# Side-chain requirements for a nanobody against YjcQ

The target is the YjcQ protein from Oscillospiraceae, or possibly one domain of it. Its binding site combines an acidic helical surface with a more hydrophobic stretch of strands and loop.

Target sequence: MKLNYDCARSVLLTVEKSKTIDEELNLNPLTVETIFEQLPKYEDNDILYTIEKLKEAGYINAALQFAAGHFIDGTVSCITYSGHEYLDNIRELGVWRKVKAMLKNAGATTLPLISQAAQMLIGSQLTVN

Starting nanobody (VHH) sequence: QVQLAETGGGLVQPGGARTLSCAASESLDNVVWRGWYRQAPGKPRELVAEIRGSGRKKYGDSLKGRFTISRDNAANTVNLQMNNLAPEDTALYYCNAFGLYRGEYAEYWGQGTQVTVSS

This is the structural model for those sequences.
Amino acid sequence: MKLNYDCARSVLLTVEKSKTIDEELNLNPLTVETIFEQLPKYEDNDILYTIEKLKEAGYINAALQFAAGHFIDGTVSCITYSGHEYLDNIRELGVWRKVKAMLKNAGATTLPLISQAAQMLIGSQLTVN
Amino acid sequence: QVQLAETGGGLVQPGGARTLSCAASESLDNVVWRGWYRQAPGKPRELVAEIRGSGRKKYGDSLKGRFTISRDNAANTVNLQMNNLAPEDTALYYCNAFGLYRGEYAEYWGQGTQVTVSS
């Protein structure tokens, strides 16, 4: 399976919109089933794979349960600080589209490379000396 | 031990309708999903419909809109409403379930019920 970076951005945005810590200071982890429902553009197996890779990358905290070769259930409790940094670099749709165009011909794409490309584009717009 | 029993198969004319029912002999302690698969001669088994413990439904790609899965947790049954049947729907239809039973997650299968759509 390939990591779908559009799906990864969408998962992070979905988790960010959730009040995983609510106004009463209760913890409300976002269920993977809710993420499936909120992202109908992507197949469930692509979403689940993306959640696994975002967890491995240290961008989200997630708990996933498998048994007998099947997914049982899971939750995402937060975006990590590193995950927020990544999301903030690619949040702007104009930046995201340009990053994808830059990396389309690169031959290899990684989350760190996406983040670096986004940082370069954002920096060029600031024109700070 | 959990046993699944399908009913409602048989011969049906093109454009017809049929409801399949699946009864489980015992309740699962945690139902992850219940569903229907089918297998036509010479073809791999394919997903027809699935309902997860949450109530979320999923259908095979070519079956959306004609088939509806539903469940009755009190009766421990899952049903498949099939509408506008075509000869391509001729297959052996299997009920299945995945869930926790006596401390173990396991997959259960019925023996299947034949649906035959006359050409």

Residues are numbered sequentially along each chain, not by an antibody convention. Initially, the binder's CDR2 residues R52, S54 and R56 face the helical surface at target E33, F36 and D44, while CDR1 and CDR3 cover target A67, A68, H70 and I72. All structures and mutational effects are computed, not measured.

## 1. R52I

Predicted binding with R52I worsens sharply. In CDR2, R52 forms a salt bridge with target E33, whereas the variant cannot be placed reliably on the target. Isoleucine probably lacks the charge and reach this position needs.

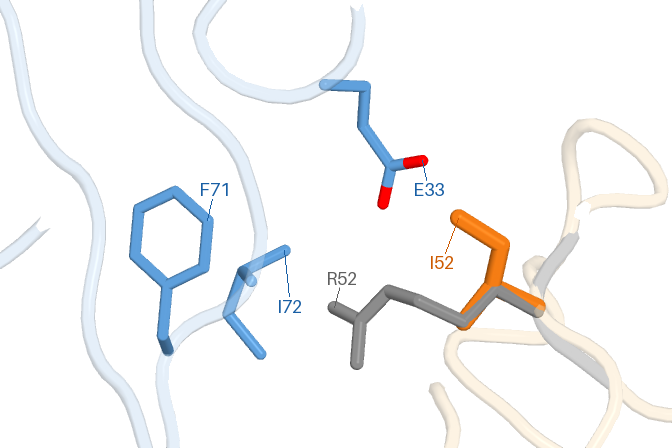
R52I overlaid on the earlier pose, with the old side chain gray, the new one orange, and target E33, F71 and I72 blue. Dashes in these pictures mark polar contacts in a single prediction; the text counts only contacts that most of the models share.

## 2. R56N+F98L

The starting design next receives R56N+F98L, and the predicted outcome is a decline in binding. R56 lies against target F36 and pairs with D44, while F98 in CDR3 contacts target A68, H70 and I72. Losing either the charge or the aromatic ring could be responsible, and no dependable pose emerges.

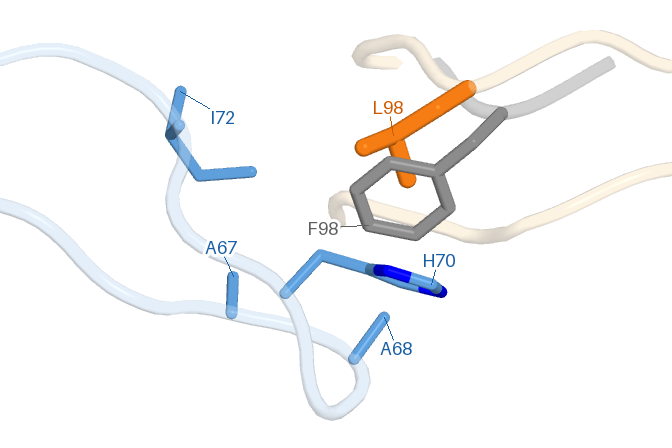
F98L beside target A67, A68, H70 and I72.

## 3. F98S

The binder is changed by F98S, and severe impairment of binding is predicted. The variant's placement is uncertain, but a small polar serine presumably cannot cover the target surface that the ring occupies.

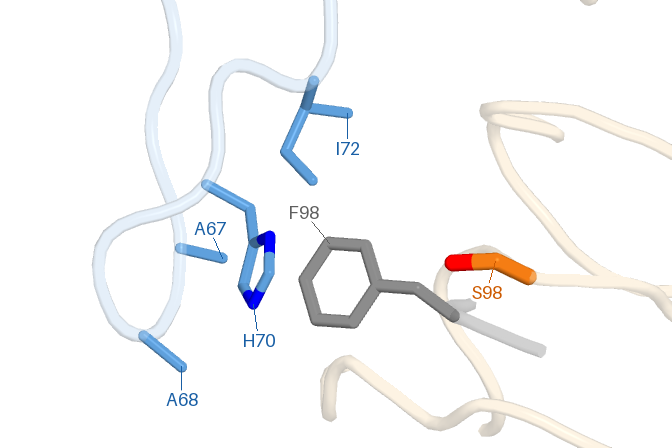
F98S with target A67, A68, H70 and I72.

## 4. A106Q

Binding is modelled for A106Q, which neither helps nor hurts. Neither side chain at this CDR3 position touches the target consistently, which may explain the tolerance. Although binder R52 gains a hydrogen bond to the backbone of target F71, the mutation is not kept.

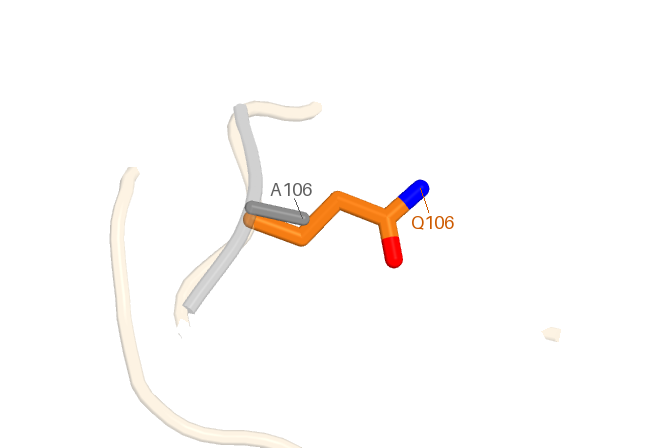
A106Q, with no target residue near enough to draw.

## 5. R56T+Y105T

The R56T+Y105T variant is predicted to bind far more weakly than the best design so far. Short threonines replace both the arginine paired with target D44 and the CDR3 ring resting on target A67 and I72. No clear pose results, and either loss may matter.

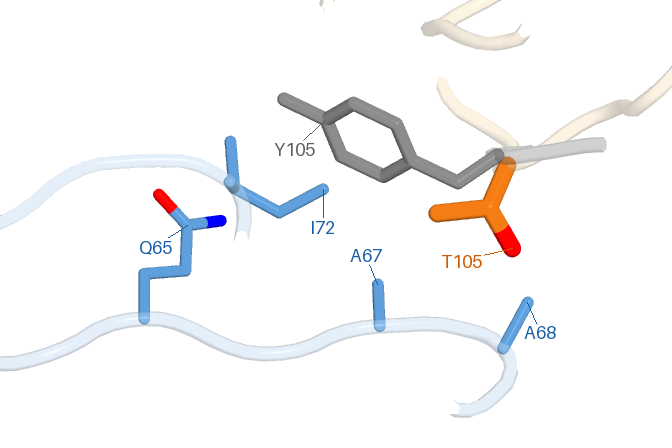
Y105T overlaid on the earlier pose, near target Q65, A67, A68 and I72.

## 6. W33Q

Predicted binding with W33Q holds. In CDR1, tryptophan rests against target H70, which glutamine only grazes. Binder E107 loses its hydrogen bond to H70, while binder R52 gains one to the backbone of target I72. These shifts may offset each other, and W33 stays.

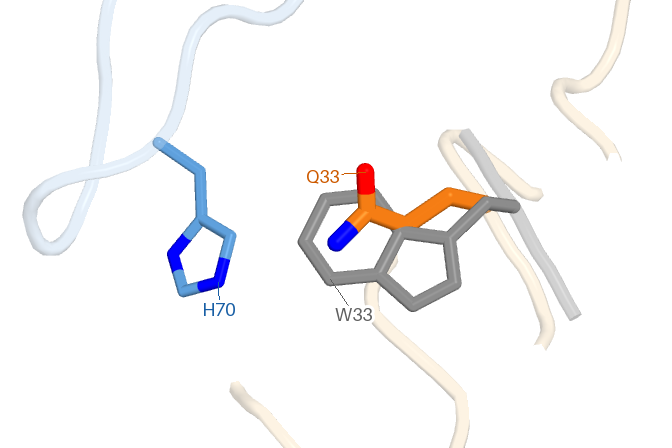
W33Q beside target H70.

## 7. R52K+R56K

With R52K+R56K, the computed outcome is a decline in binding, and the pose becomes uncertain. Lysines preserve the positive charges that pair with target E33 and D44. At least one position therefore seems to need more than charge, perhaps the reach or hydrogen-bonding geometry of arginine.

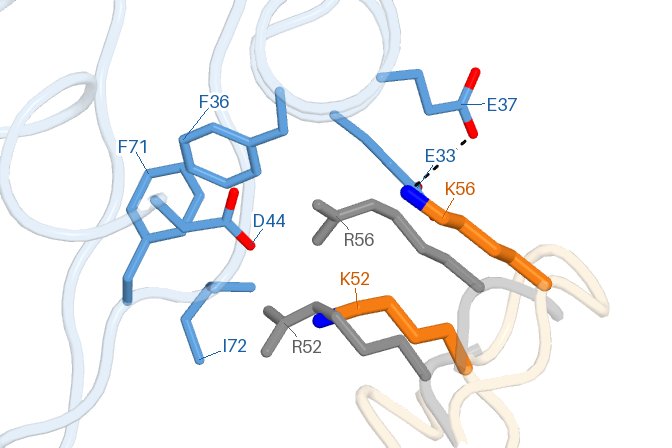
R52K+R56K among target E33, F36, E37, D44, F71 and I72.

## 8. N30F+R52S

The binder takes N30F+R52S, and a large impairment of predicted binding follows. N30 in CDR1 only brushes target I72, whereas R52 supplies the salt bridge to target E33. Loss of that bridge would fit step 1, but the variant has no reliable pose and the bulky F30 may also contribute.

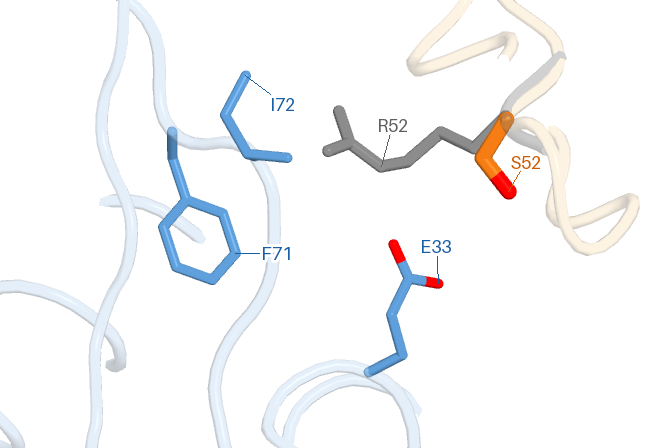
R52S overlaid on the earlier pose, near target E33, F71 and I72.

## 9. S54G+F98Y

Binding is evaluated for S54G+F98Y, which is predicted to hurt it badly. Glycine removes the hydroxyl that bonds to target E33, and tyrosine adds one to the ring lying against target A68, H70 and I72. A looser CDR2 or crowding around CDR3 is plausible, though no trustworthy pose shows either.

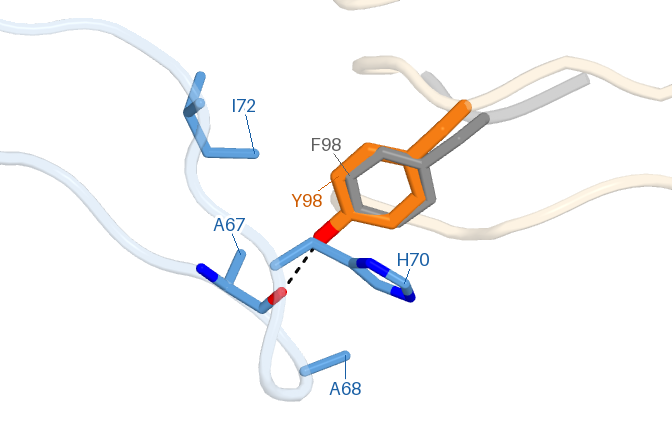
F98Y near target A67, A68, H70 and I72.

## 10. S54D

For S54D, expected binding is much weaker than that of the best design so far. A carboxylate replaces the serine hydroxyl bonded to target E33. The variant's orientation is unresolved, but repulsion from target E33 and nearby E37 is a likely cause.

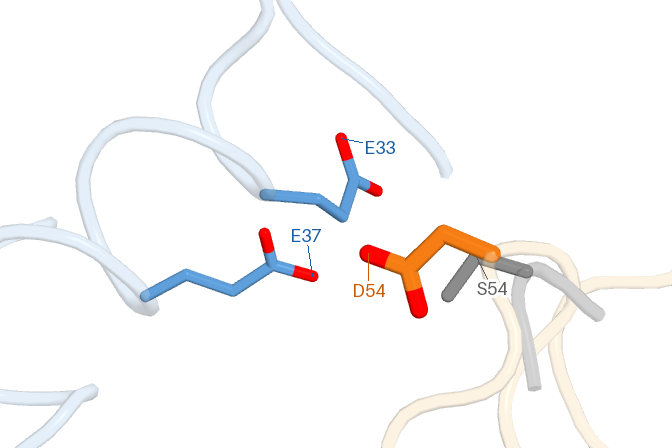
S54D beside target E33 and E37.

## 11. R52K+S54Y

Modelled binding with R52K+S54Y worsens greatly. Both mutations alter partners of target E33, and no convincing pose remains. Lysine may reproduce the salt bridge poorly, or tyrosine may be too large for the space serine occupies.

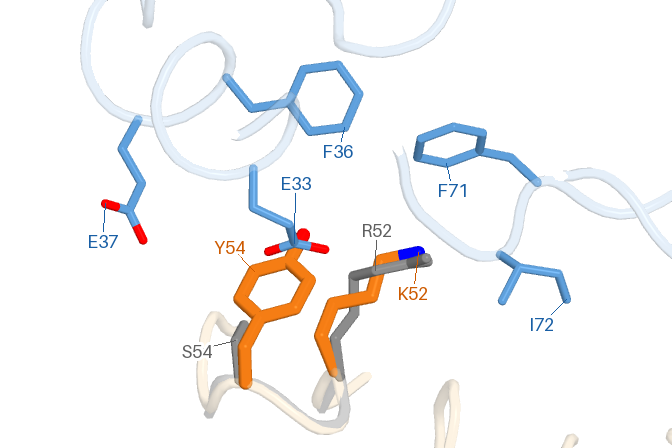
R52K+S54Y overlaid on the earlier pose, with target E33, F36, E37, F71 and I72.

## 12. Y105D

The mutation Y105D is made, and the outcome is a steep decline in predicted binding. Tyrosine covers the nonpolar target residues A67 and I72, where a charged aspartate would probably be costly to bury. The variant cannot be positioned with confidence, and the starting design remains the best so far.

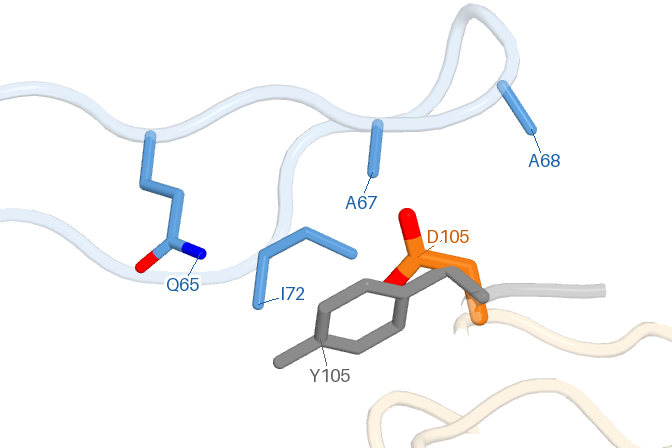
Y105D near target Q65, A67, A68 and I72.

## 13. W33F

The binder is changed by W33F, and enhanced binding is predicted. Phenylalanine keeps the contact with target H70. Binder R52 gains hydrogen bonds to the backbone of target F71 and I72, and binder F98 now reaches target A67. The smaller ring may let neighbouring loops settle closer while preserving packing that glutamine gives up. W33F is carried forward.

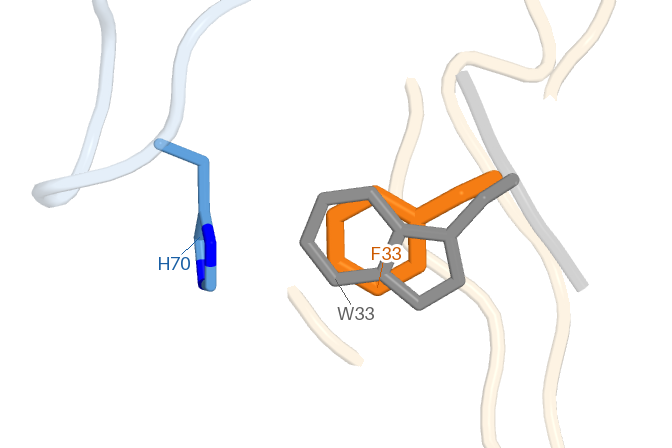
W33F beside target H70.

## 14. F33Q+S54V

Binding is computed for F33Q+S54V, which hurts it relative to the W33F design. Q33 scarcely reaches target H70, and V54 touches target E33 without serine's hydrogen bond. Binder R52 gains packing against E33, but the links from binder R52, F98 and E107 to target F71, A67 and H70, respectively, disappear. Steps 6 and 13 suggest that F33Q alone could explain the decline, so the cost of valine is unclear.

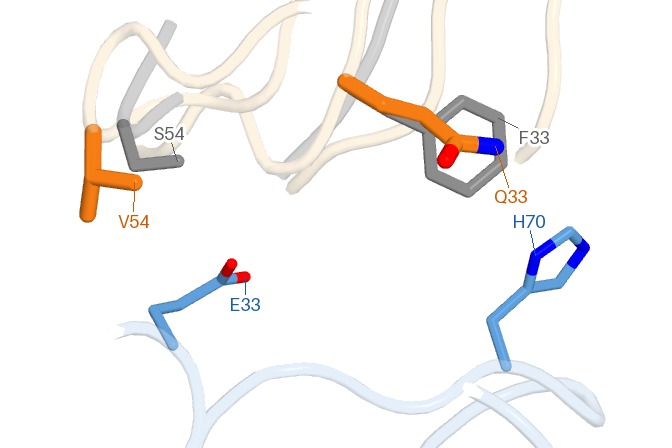
F33Q+S54V with target E33 and H70.

## 15. F98L

The F98L variant has weaker predicted binding than the best design so far. Leucine retains target H70 and I72 but loses A67 and A68. Binder R52 also loses its bonds to the target backbone, although binder E107 gains packing against H70. Hydrophobicity alone thus appears insufficient without the broad, flat ring.

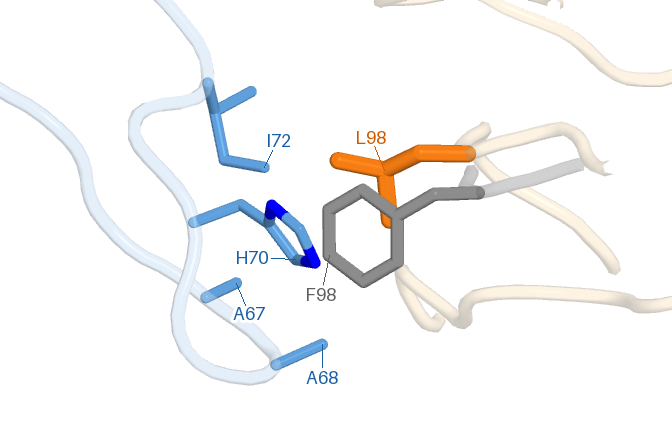
F98L among target A67, A68, H70 and I72.

## 16. R56Y+Y105F

Predicted binding with R56Y+Y105F holds. Y56 trades the salt bridge with target D44 for a hydrogen bond and lies across target E33, F36, E37 and D44. F105 keeps the contacts with target A67 and I72. Binder R52 gains packing against E33, while binder F98 loses A67. Broader packing may compensate for the lost charge, but the pair is not adopted.

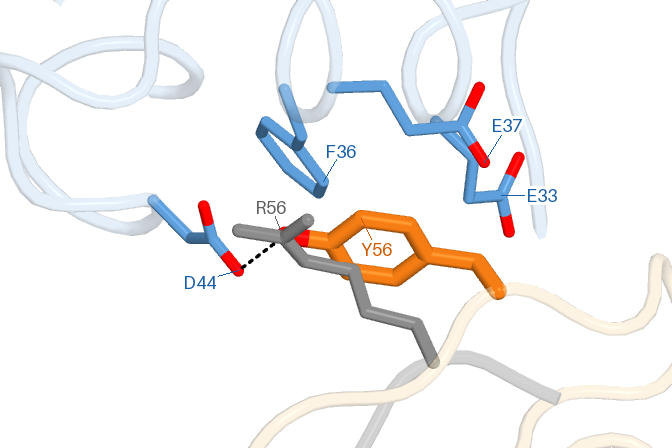
R56Y beside target E33, F36, E37 and D44.

## 17. R56Y+K58R

The W33F design receives R56Y+K58R, and the predicted outcome is an improvement in binding. Y56 again spreads over the helical surface and hydrogen-bonds to target D44. Also in CDR2, R58 forms a salt bridge with D44, where lysine makes no lasting contact. As in step 16, binder R52 gains packing against target E33 and binder F98 loses target A67. Framework D61 approaches target E43, a potentially repulsive pairing.

R58 plausibly restores the charge pairing that Y56 gives up, although K58R is never tested alone. Both mutations are kept.

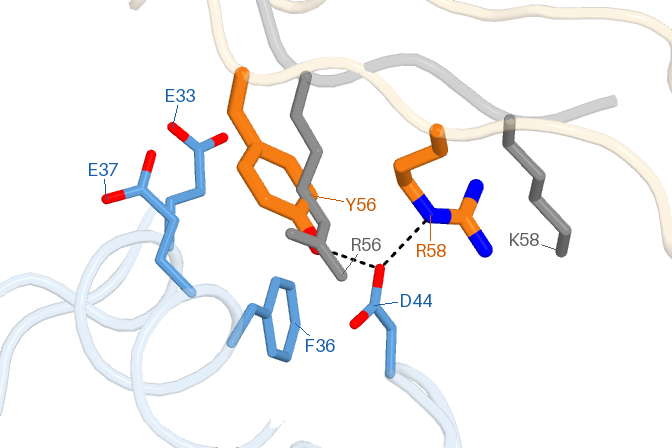
R56Y+K58R with target E33, F36, E37 and D44.

## The final design and what the target favours

The best design overall is W33F+R56Y+K58R. Its predicted binding is far better than that of the start, and its interface is modelled with moderate confidence.

Final sequence: QVQLAETGGGLVQPGGARTLSCAASESLDNVVFRGWYRQAPGKPRELVAEIRGSGYKRYGDSLKGRFTISRDNAANTVNLQMNNLAPEDTALYYCNAFGLYRGEYAEYWGQGTQVTVSS

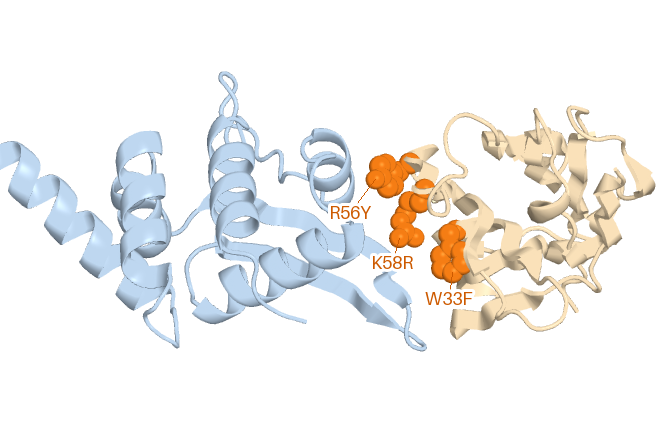
The final complex, with the target pale blue, the binder pale orange, and the side chains changed by W33F+R56Y+K58R as orange spheres.

On the acidic surface, the predictions favour arginine at binder position 52, linking target E33 to the backbone of F71 and I72, and a small hydrogen-bonding serine at 54. They also favour tyrosine at 56 together with arginine at 58, combining broad packing with a salt bridge to target D44.

Over the strands, they favour aromatic binder residues: phenylalanine at 33 and 98, and tyrosine, or perhaps phenylalanine, at 105. Binder V32 and E107 add contacts with target I72 and H70, respectively, but remain untested. The predictions argue against replacing R52, placing aspartate at 54 or 105, or exchanging the ring at 98 for a smaller side chain.